# Designing a minibinder against antitoxin VapB

The target was antitoxin VapB from Brevundimonas.

Target sequence: MALNIKNPDVDRLARRAAELRETGVTEAVRAALERDVSELEKAREAREAELRSEVARIQQRFAALPMKDTRSTKEIRDALWHDVLDSH

Starting binder: MSELQREYMELLREQEALLEKIEREAEEEGIPVSDEQIDRLVSLLRRMLSAVENMPEKDADVFRQMLIEAAEDIKEVIDSQ

Here is the predicted structure of the unmutated complex.
Amino acid sequence: MALNIKNPDVDRLARRAAELRETGVTEAVRAALERDVSELEKAREAREAELRSEVARIQQRFAALPMKDTRSTKEIRDALWHDVLDSH
Amino acid sequence: MSELQREYMELLREQEALLEKIEREAEEEGIPVSDEQIDRLVSLLRRMLSAVENMPEKDADVFRQMLIEAAEDIKEVIDSQ
């Protein structure tokens, strides 16, 4: 099944790319899209790696500290509502 | 509760709401998490970290465990792509 795009701007760009590359229109479009998809995938992968690294650094920063509190996260959240009701 | 502790809890509620929305969209519509939602989750995590770092040490210890778990939840979303 073939892609069918009826857009005058797309047609104009595809023909101009073919002229500049000295190829057929189909080959020019293929090459341009392959490059664009590759760059977009690289940019996405780089951003994900950067975000994953940042999140990992935050976790690692506190994972090495001695933990005094052994309560679950839920127990800690519940206790925050009763923080002023100290067990004096 | 201090202002920073309240700020942290508000940020945590925002994270939980966003994670619930992400899960619902995946389950009901098969819609993957968006780049904007991931950016939002990381932004919330940065703000939680800032709140913890500015707390007096005596107050921060309790929140560090929650921060580690918040980070793990976000990492799982990033890895689910």
């Amino acid at each position: 099944m073939a892609l069918n795009i009826k857009n005058p701007d797309v047609d104009r760009l595809a023909r101009r790319a073919a002229e500049l590359r000295e190829t057929g229109v189909t080959e020019a479009v293929r090459a341009a899209l392959e490059r664009d998809v590759s760059e977009l995938e690289k940019a996405r992968e780089a951003r994900e790696a950067e975000l994953r690294s940042e999140v990992a650094r935050i976790q690692q920063r506190f994972a090495a500290l001695p933990m005094k509190d052994t309560r679950s996260t839920k127990e800690i959240r519940d206790a925050l509502w009763h923080d002023v009701l100290d067990s004096h | 509760m201090s202002e920073l502790q309240r700020e942290y809890m508000e940020l945590l509620r925002e994270q939980e709401a966003l994670l619930e929305k992400i899960e619902r969209e995946a389950e009901e519509e098969g819609i993957p998490v968006s780049d904007e939602q991931i950016d939002r989750l990381v932004s919330l995590l940065r703000r939680m970290l800032s709140a913890v770092e500015n707390m007096p040490e005596k107050d921060a210890d309790v929140f560090r465990q929650m921060l580690i778990e918040a980070a793990e939840d976000i990492k799982e979303v990033i890895d689910s792509q």

All structures and binding effects described here were predicted by computation, not measured in a laboratory.

## Candidate 1

After mutation of leucine 12 to aspartate, aspartate 35 to leucine and aspartate 79 to serine, the binder was predicted to bind tighter. In helix 1, Asp12 added a salt bridge to the target's Arg77, which leucine had only packed against. In helix 2, Leu35 traded salt bridges for packing on the target's Arg44, Arg47 and Glu48. Ser79 gave up a bridge to target Arg52. No single mutation could be credited, and all entered the template, the design carried forward.

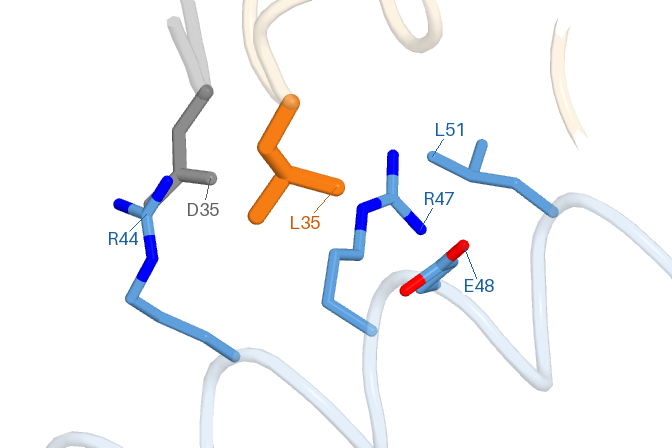
Aspartate 35 (old side chain, gray) to leucine (new, orange), with target Arg44, Arg47, Glu48 and Leu51 (blue). The close-ups each come from a single predicted structure, whose polar contacts are dashed; the text goes by what most predictions agree on, which may be fewer bonds.

## Candidate 2

Computed against the template, glutamate 16 to glutamine with aspartate 39 to glutamate was positive for binding. Gln16 lost its salt bridge to target Arg77 but still packed there. Glu39 kept the bridge to target Arg47 and also reached Leu51, plausibly through its extra methylene. This became the template.

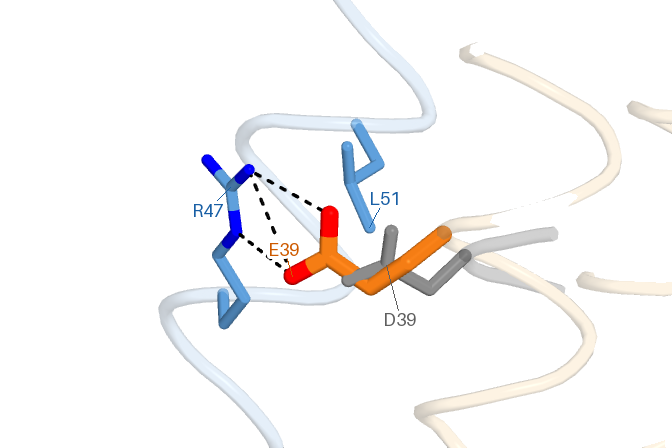
Aspartate 39 to glutamate, with target Arg47 and Leu51.

## Candidate 3

The variant with glutamate 10 to alanine, aspartate 61 to tyrosine and isoleucine 68 to valine looked, in prediction, neither better nor worse than the template. Position 10 stayed off the interface. In helix 3, Val68 reproduced isoleucine's contacts with target Gln59 and Phe62, while Tyr61 newly touched target Lys68. The template stood.

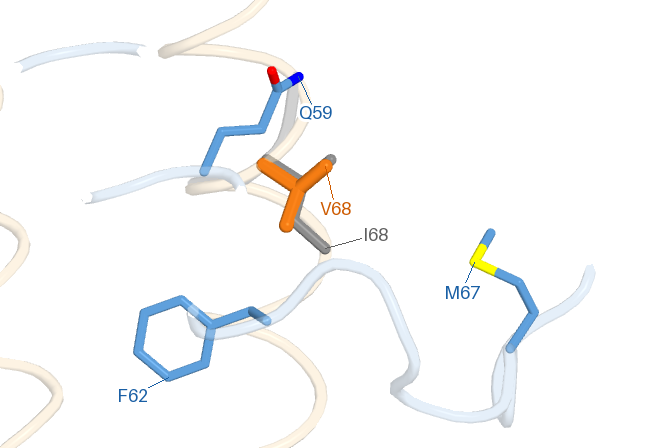
Isoleucine 68 to valine, with target Gln59, Phe62 and Met67.

## Candidate 4

After aspartate 61 to tyrosine, isoleucine 68 to glutamate, lysine 75 to leucine and isoleucine 78 to methionine, the binder was predicted to bind tighter. Tyr61 lay against the target's loop at Lys68 and Asp69, and Met78 extended its packing from target Arg52 to Glu48 and Leu51. Glu68 and Leu75 lost hydrogen bonds to target Gln59 but still packed on Phe62 and Val55, respectively. Broader packing may have outweighed those losses. This became the template.

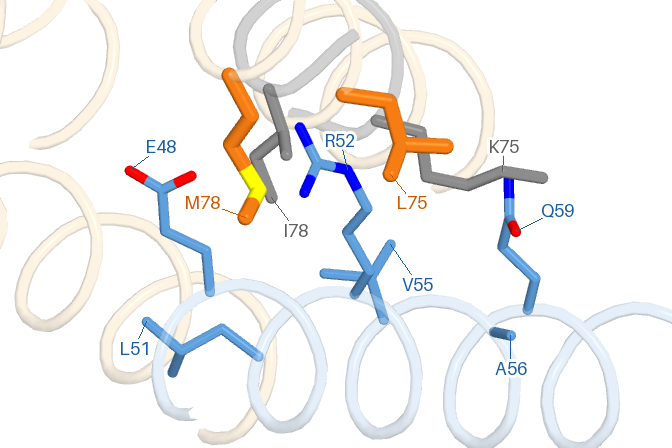
Isoleucine 78 to methionine and lysine 75 to leucine, with target Glu48, Leu51, Arg52, Val55 and Gln59.

## Candidate 5

The computed outcome of arginine 64 to asparagine, glutamate 68 to valine and isoleucine 74 to threonine was flat for binding. Asn64 lost arginine's hydrogen bonds to the target backbone at Phe62 and Leu65, though it still packed on Phe62. Val68 added packing on target Ala63, and Thr74 on target Val55, perhaps compensating. The template was kept.

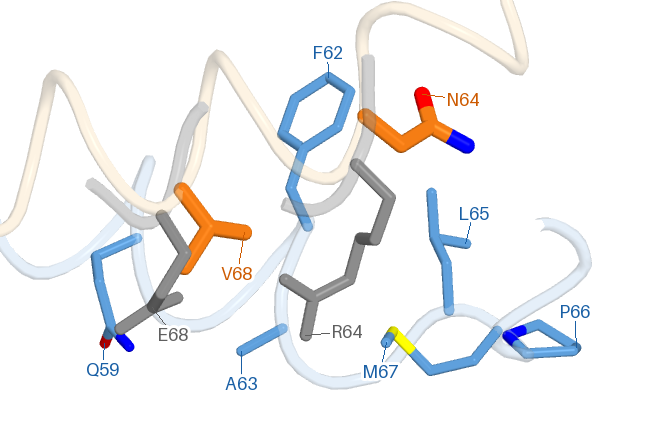
Arginine 64 to asparagine and glutamate 68 to valine, with target Gln59, Phe62, Ala63 and Leu65.

## Candidate 6

The variant with arginine 64 to asparagine, glutamate 68 to valine and leucine 75 to lysine was modelled as about equal to the template. Asn64 again lost the backbone bonds, but Lys75 and the backbone of Val68 hydrogen-bonded to target Gln59, a possible offset. The template was unchanged.

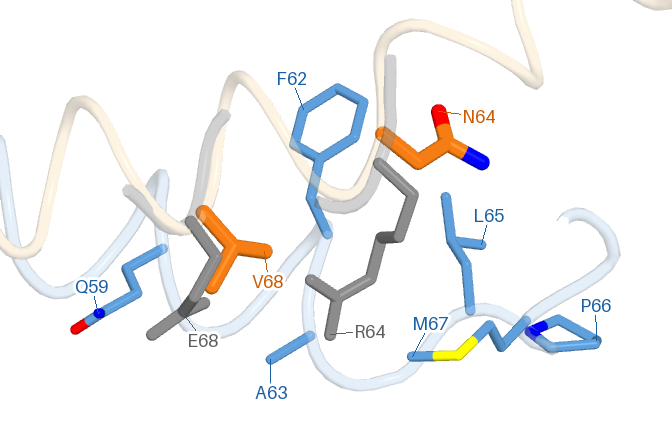
Arginine 64 to asparagine and glutamate 68 to valine, with target Gln59, Phe62, Ala63 and Met67.

## Candidate 7

After serine 34 to tryptophan, leucine 67 to phenylalanine, glutamate 69 to proline and glutamine 81 to lysine, the binder was expected to bind far more loosely. Pro69 lost glutamate's hydrogen bond to target Thr73 and salt bridge to Arg77; proline also tends to disrupt helices. Terminal Lys81 paired with target Glu48 but approached the like-charged Arg52. Trp34 found no steady partner, and Phe67 still packed on target Phe62. The candidate was discarded.

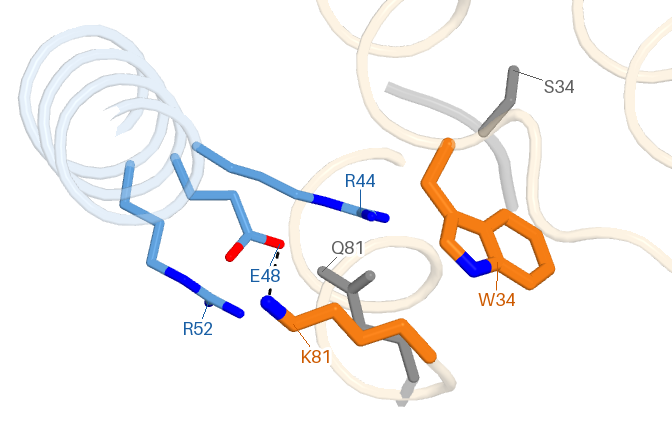
Glutamine 81 to lysine and serine 34 to tryptophan, with target Arg44, Glu48 and Arg52.

## Candidate 8

Alanine 60 to isoleucine with glutamine 81 to asparagine was computed to be negative for binding. Ile60 gained packing on target Leu65, while Asn81 lost a faint contact with target Arg44 and Glu48. Losses elsewhere, including the bridge from binder Glu69 to target Arg77, may have mattered more. The template stood.

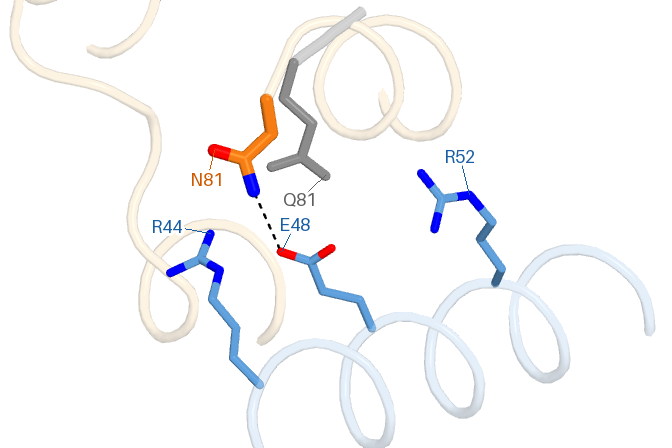
Glutamine 81 to asparagine, with target Arg44, Glu48 and Arg52.

## Candidate 9

The variant with arginine 64 to leucine and glutamate 68 to aspartate looked like a worse binder in prediction. Leu64 packed on target Phe62 and Leu65 but could not hydrogen-bond to their backbone. Asp68 bonded to target Gln59 but left Phe62. Unlike valine in candidates 5 and 6, it supplied no packing that might offset the loss of arginine. Neither mutation was kept.

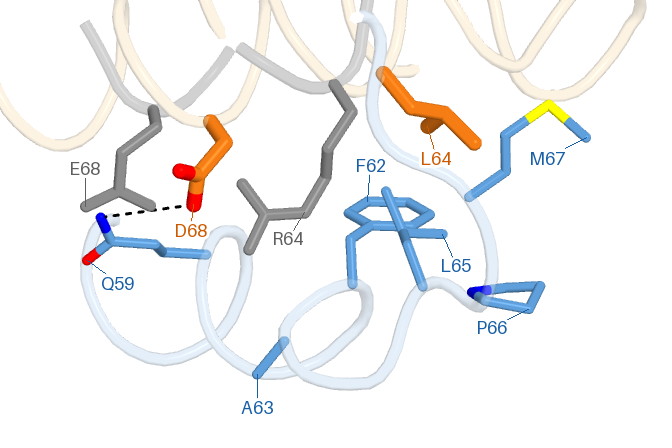
Arginine 64 to leucine and glutamate 68 to aspartate, with target Gln59, Phe62, Leu65 and Met67.

## Candidate 10

After leucine 49 to alanine, glutamate 69 to lysine and glutamate 72 to aspartate, much looser binding was predicted. The binder shifted on the target. Ala49, in helix 2, lost leucine's packing on target Ile58, Arg61 and Phe62. Lys69 lost target Thr73 and Arg77, the latter perhaps through charge repulsion. Position 72 had no steady contact before or after. The template was retained.

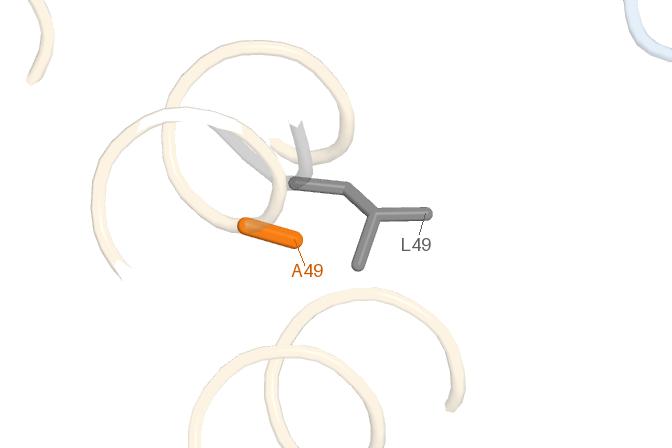
Leucine 49 to alanine, with the old binder laid onto the new pose and no target residue near enough to draw.

## Candidate 11

The computed effect of tyrosine 61 to alanine, isoleucine 74 to valine and glutamine 81 to asparagine was negative for binding. Ala61 only grazed the target loop that tyrosine had packed against, a plausible cause. Val74, like isoleucine, scarcely reached target Val55, and Asn81 had no steady partner. The template stood.

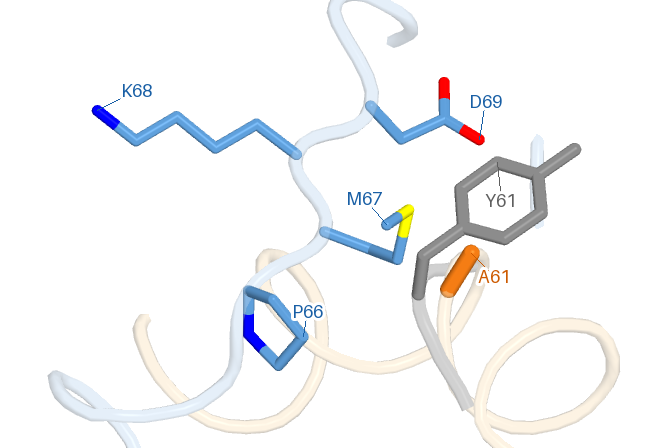
Tyrosine 61 to alanine, with target Pro66, Met67, Lys68 and Asp69.

## Candidate 12

The variant with leucine 35 to aspartate, glutamate 39 to aspartate and methionine 78 to isoleucine was predicted to match the template. Both aspartates formed salt bridges with target Arg47, although Asp39 no longer reached Leu51. Ile78 preserved methionine's packing but not its backbone hydrogen bond to target Arg52. These reversions were not kept.

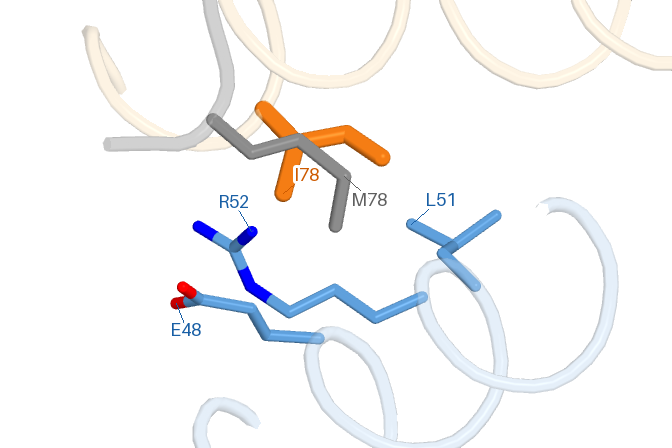
Methionine 78 to isoleucine, with target Glu48, Leu51 and Arg52.

## Candidate 13

After tyrosine 61 to arginine, leucine 67 to phenylalanine and isoleucine 74 to lysine, the binder was predicted to bind far more loosely. Arg61 exchanged target Lys68 and Asp69 for Met67, and Lys74 made no steady contact. Phe67 spread onto target Ile58 and Gln59, while binder Arg64 lost its hold on target Phe62, suggesting that the ring crowded this patch. The candidate was dropped.

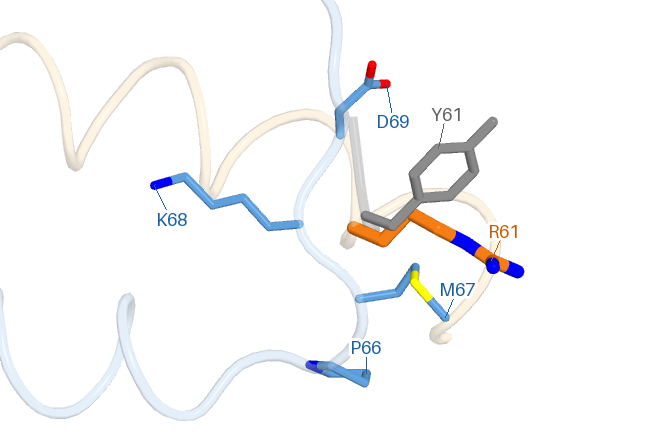
Tyrosine 61 to arginine, with target Pro66, Met67, Lys68 and Asp69.

## Candidate 14

Glutamate 10 to alanine, glutamate 53 to histidine and methionine 78 to isoleucine were together computed to be positive for binding. In helix 2, His53 replaced a salt bridge to target Arg61 with packing and a hydrogen bond to its backbone. Binder Ala60 and Tyr61 also settled onto target Leu65. Ala10 remained off the interface, and Ile78 lost target Leu51. Both had appeared in neutral candidates, which pointed to His53 without isolating it. This became the template.

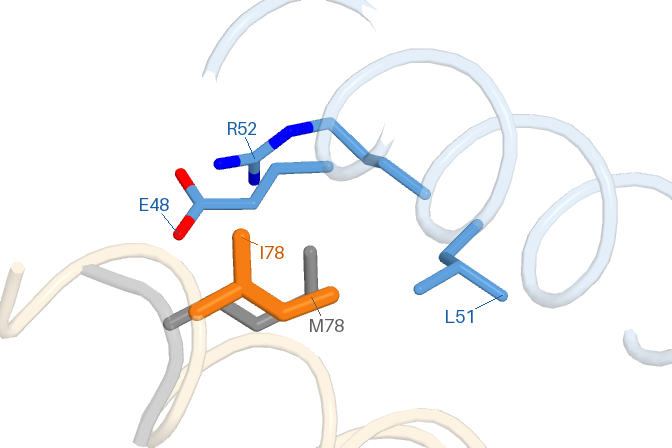
Methionine 78 to isoleucine, with target Glu48, Leu51 and Arg52.

## Candidate 15

The variant with glutamate 39 to tryptophan and leucine 49 to phenylalanine was modelled as a far worse binder. Trp39 lost the bridge to target Arg47 and only brushed Leu51. Phe49 kept leucine's contacts and added target Leu65, which binder Ala60 and Tyr61 then lost, so the ring may have displaced them. The template stood.

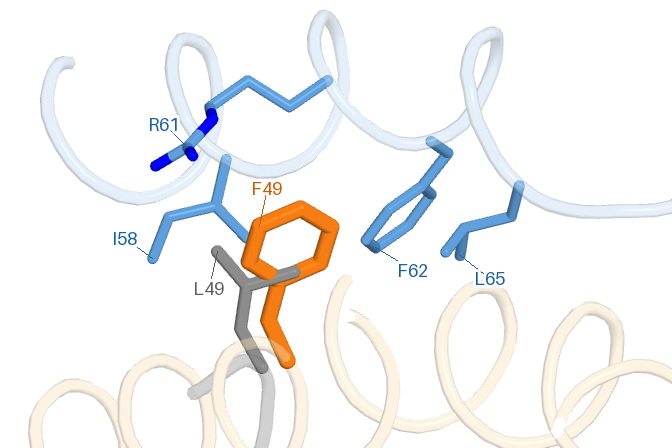
Leucine 49 to phenylalanine, with target Ile58, Arg61, Phe62 and Leu65.

## Candidate 16

After glutamate 39 to isoleucine, leucine 49 to valine and leucine 67 to methionine, the binder was expected to bind as before. Val49 and Met67 preserved the leucines' contacts around target Phe62. Ile39 packed on target Leu51 without bridging to Arg47, suggesting that losing this bridge did not by itself explain candidate 15. The template was unchanged.

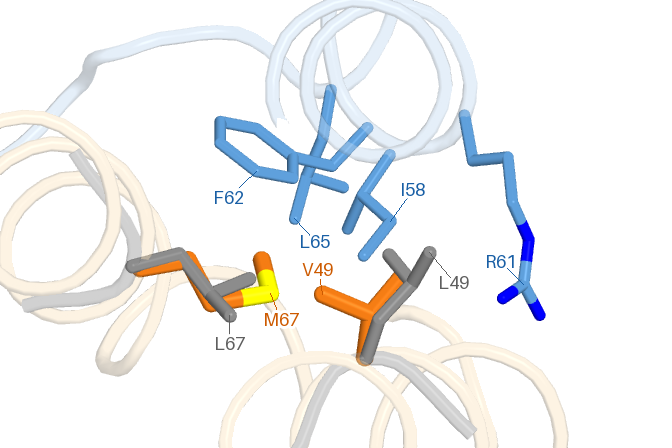
Leucine 49 to valine and leucine 67 to methionine, with target Ile58, Arg61, Phe62 and Leu65.

## Candidate 17

Glutamate 68 to methionine with leucine 75 to lysine was computed to be negative for binding. Met68 still packed on target Phe62 and now bonded to Gln59 through its backbone. Lys75 kept leucine's packing and added hydrogen bonds to target Arg52 and Gln59. These contacts did not explain the decline, though binder Ile38 lost target Leu51. Neither mutation was kept.

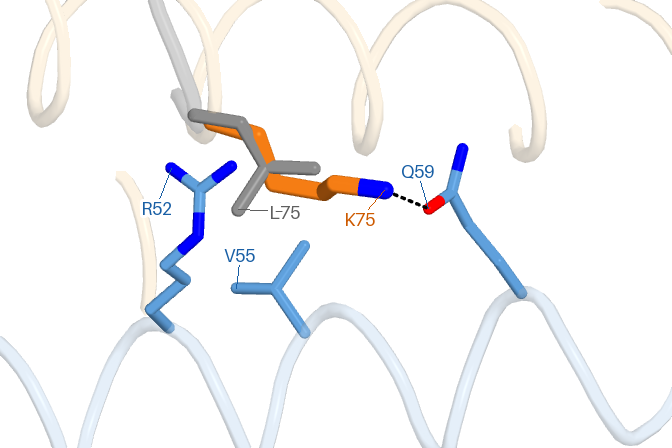
Leucine 75 to lysine, with target Arg52, Val55 and Gln59.

## Candidate 18

The variant with leucine 35 to threonine, tyrosine 61 to histidine and arginine 64 to threonine looked, in prediction, worse than the template. Thr35 lost target Arg44, and His61 retained only target Pro66. Thr64 bonded to the backbone of that proline but lost target Phe62 and Met67. The smaller side chains apparently covered too little surface, and the template stood.

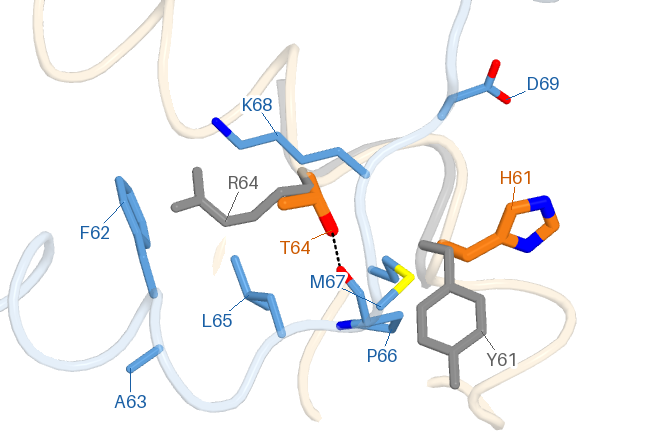
Arginine 64 to threonine and tyrosine 61 to histidine, with target Phe62, Leu65, Pro66, Met67 and Lys68.

## The final design

Candidate 14 was best overall and was predicted to bind far better than the starting design, with a confidently modelled interface.

Final sequence: MSELQREYMALDREQQALLEKIEREAEEEGIPVSLEQIERLVSLLRRMLSAVHNMPEKDAYVFRQMLEEAAEDILEVISSQ

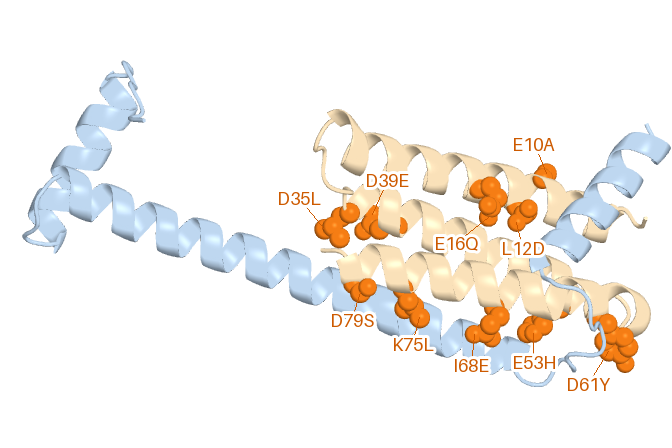
The final complex, with the target pale blue, the binder pale orange and side chains differing from the start as orange spheres.

## What the target wanted

Because mutations came in groups, these preferences were inferences. Around the target's Ile58 and Phe62, the predictions favored medium, nonaromatic hydrophobic side chains: leucine or valine at binder position 49, and leucine or methionine at 67. Along the target's Arg61 and the following loop, they favored binder His53, the broad ring of Tyr61, and Arg64 with its hydrogen bonds to the target backbone.

At the target's Arg77, they favored acidic partners, binder Asp12 and Glu69, beside the hydrophobic packing of binder Met9 and Phe63 on target Leu80. Along the target's Arg44 to Val55, binder Leu35, Glu39, Leu75 and Ile78 supplied packing, and individual salt bridges seemed replaceable.

The predictions disfavored candidates with phenylalanine at binder position 49 or 67, alanine at 49, tryptophan at 39, proline or lysine at 69, asparagine at 81, or alanine, arginine or histidine in place of Tyr61.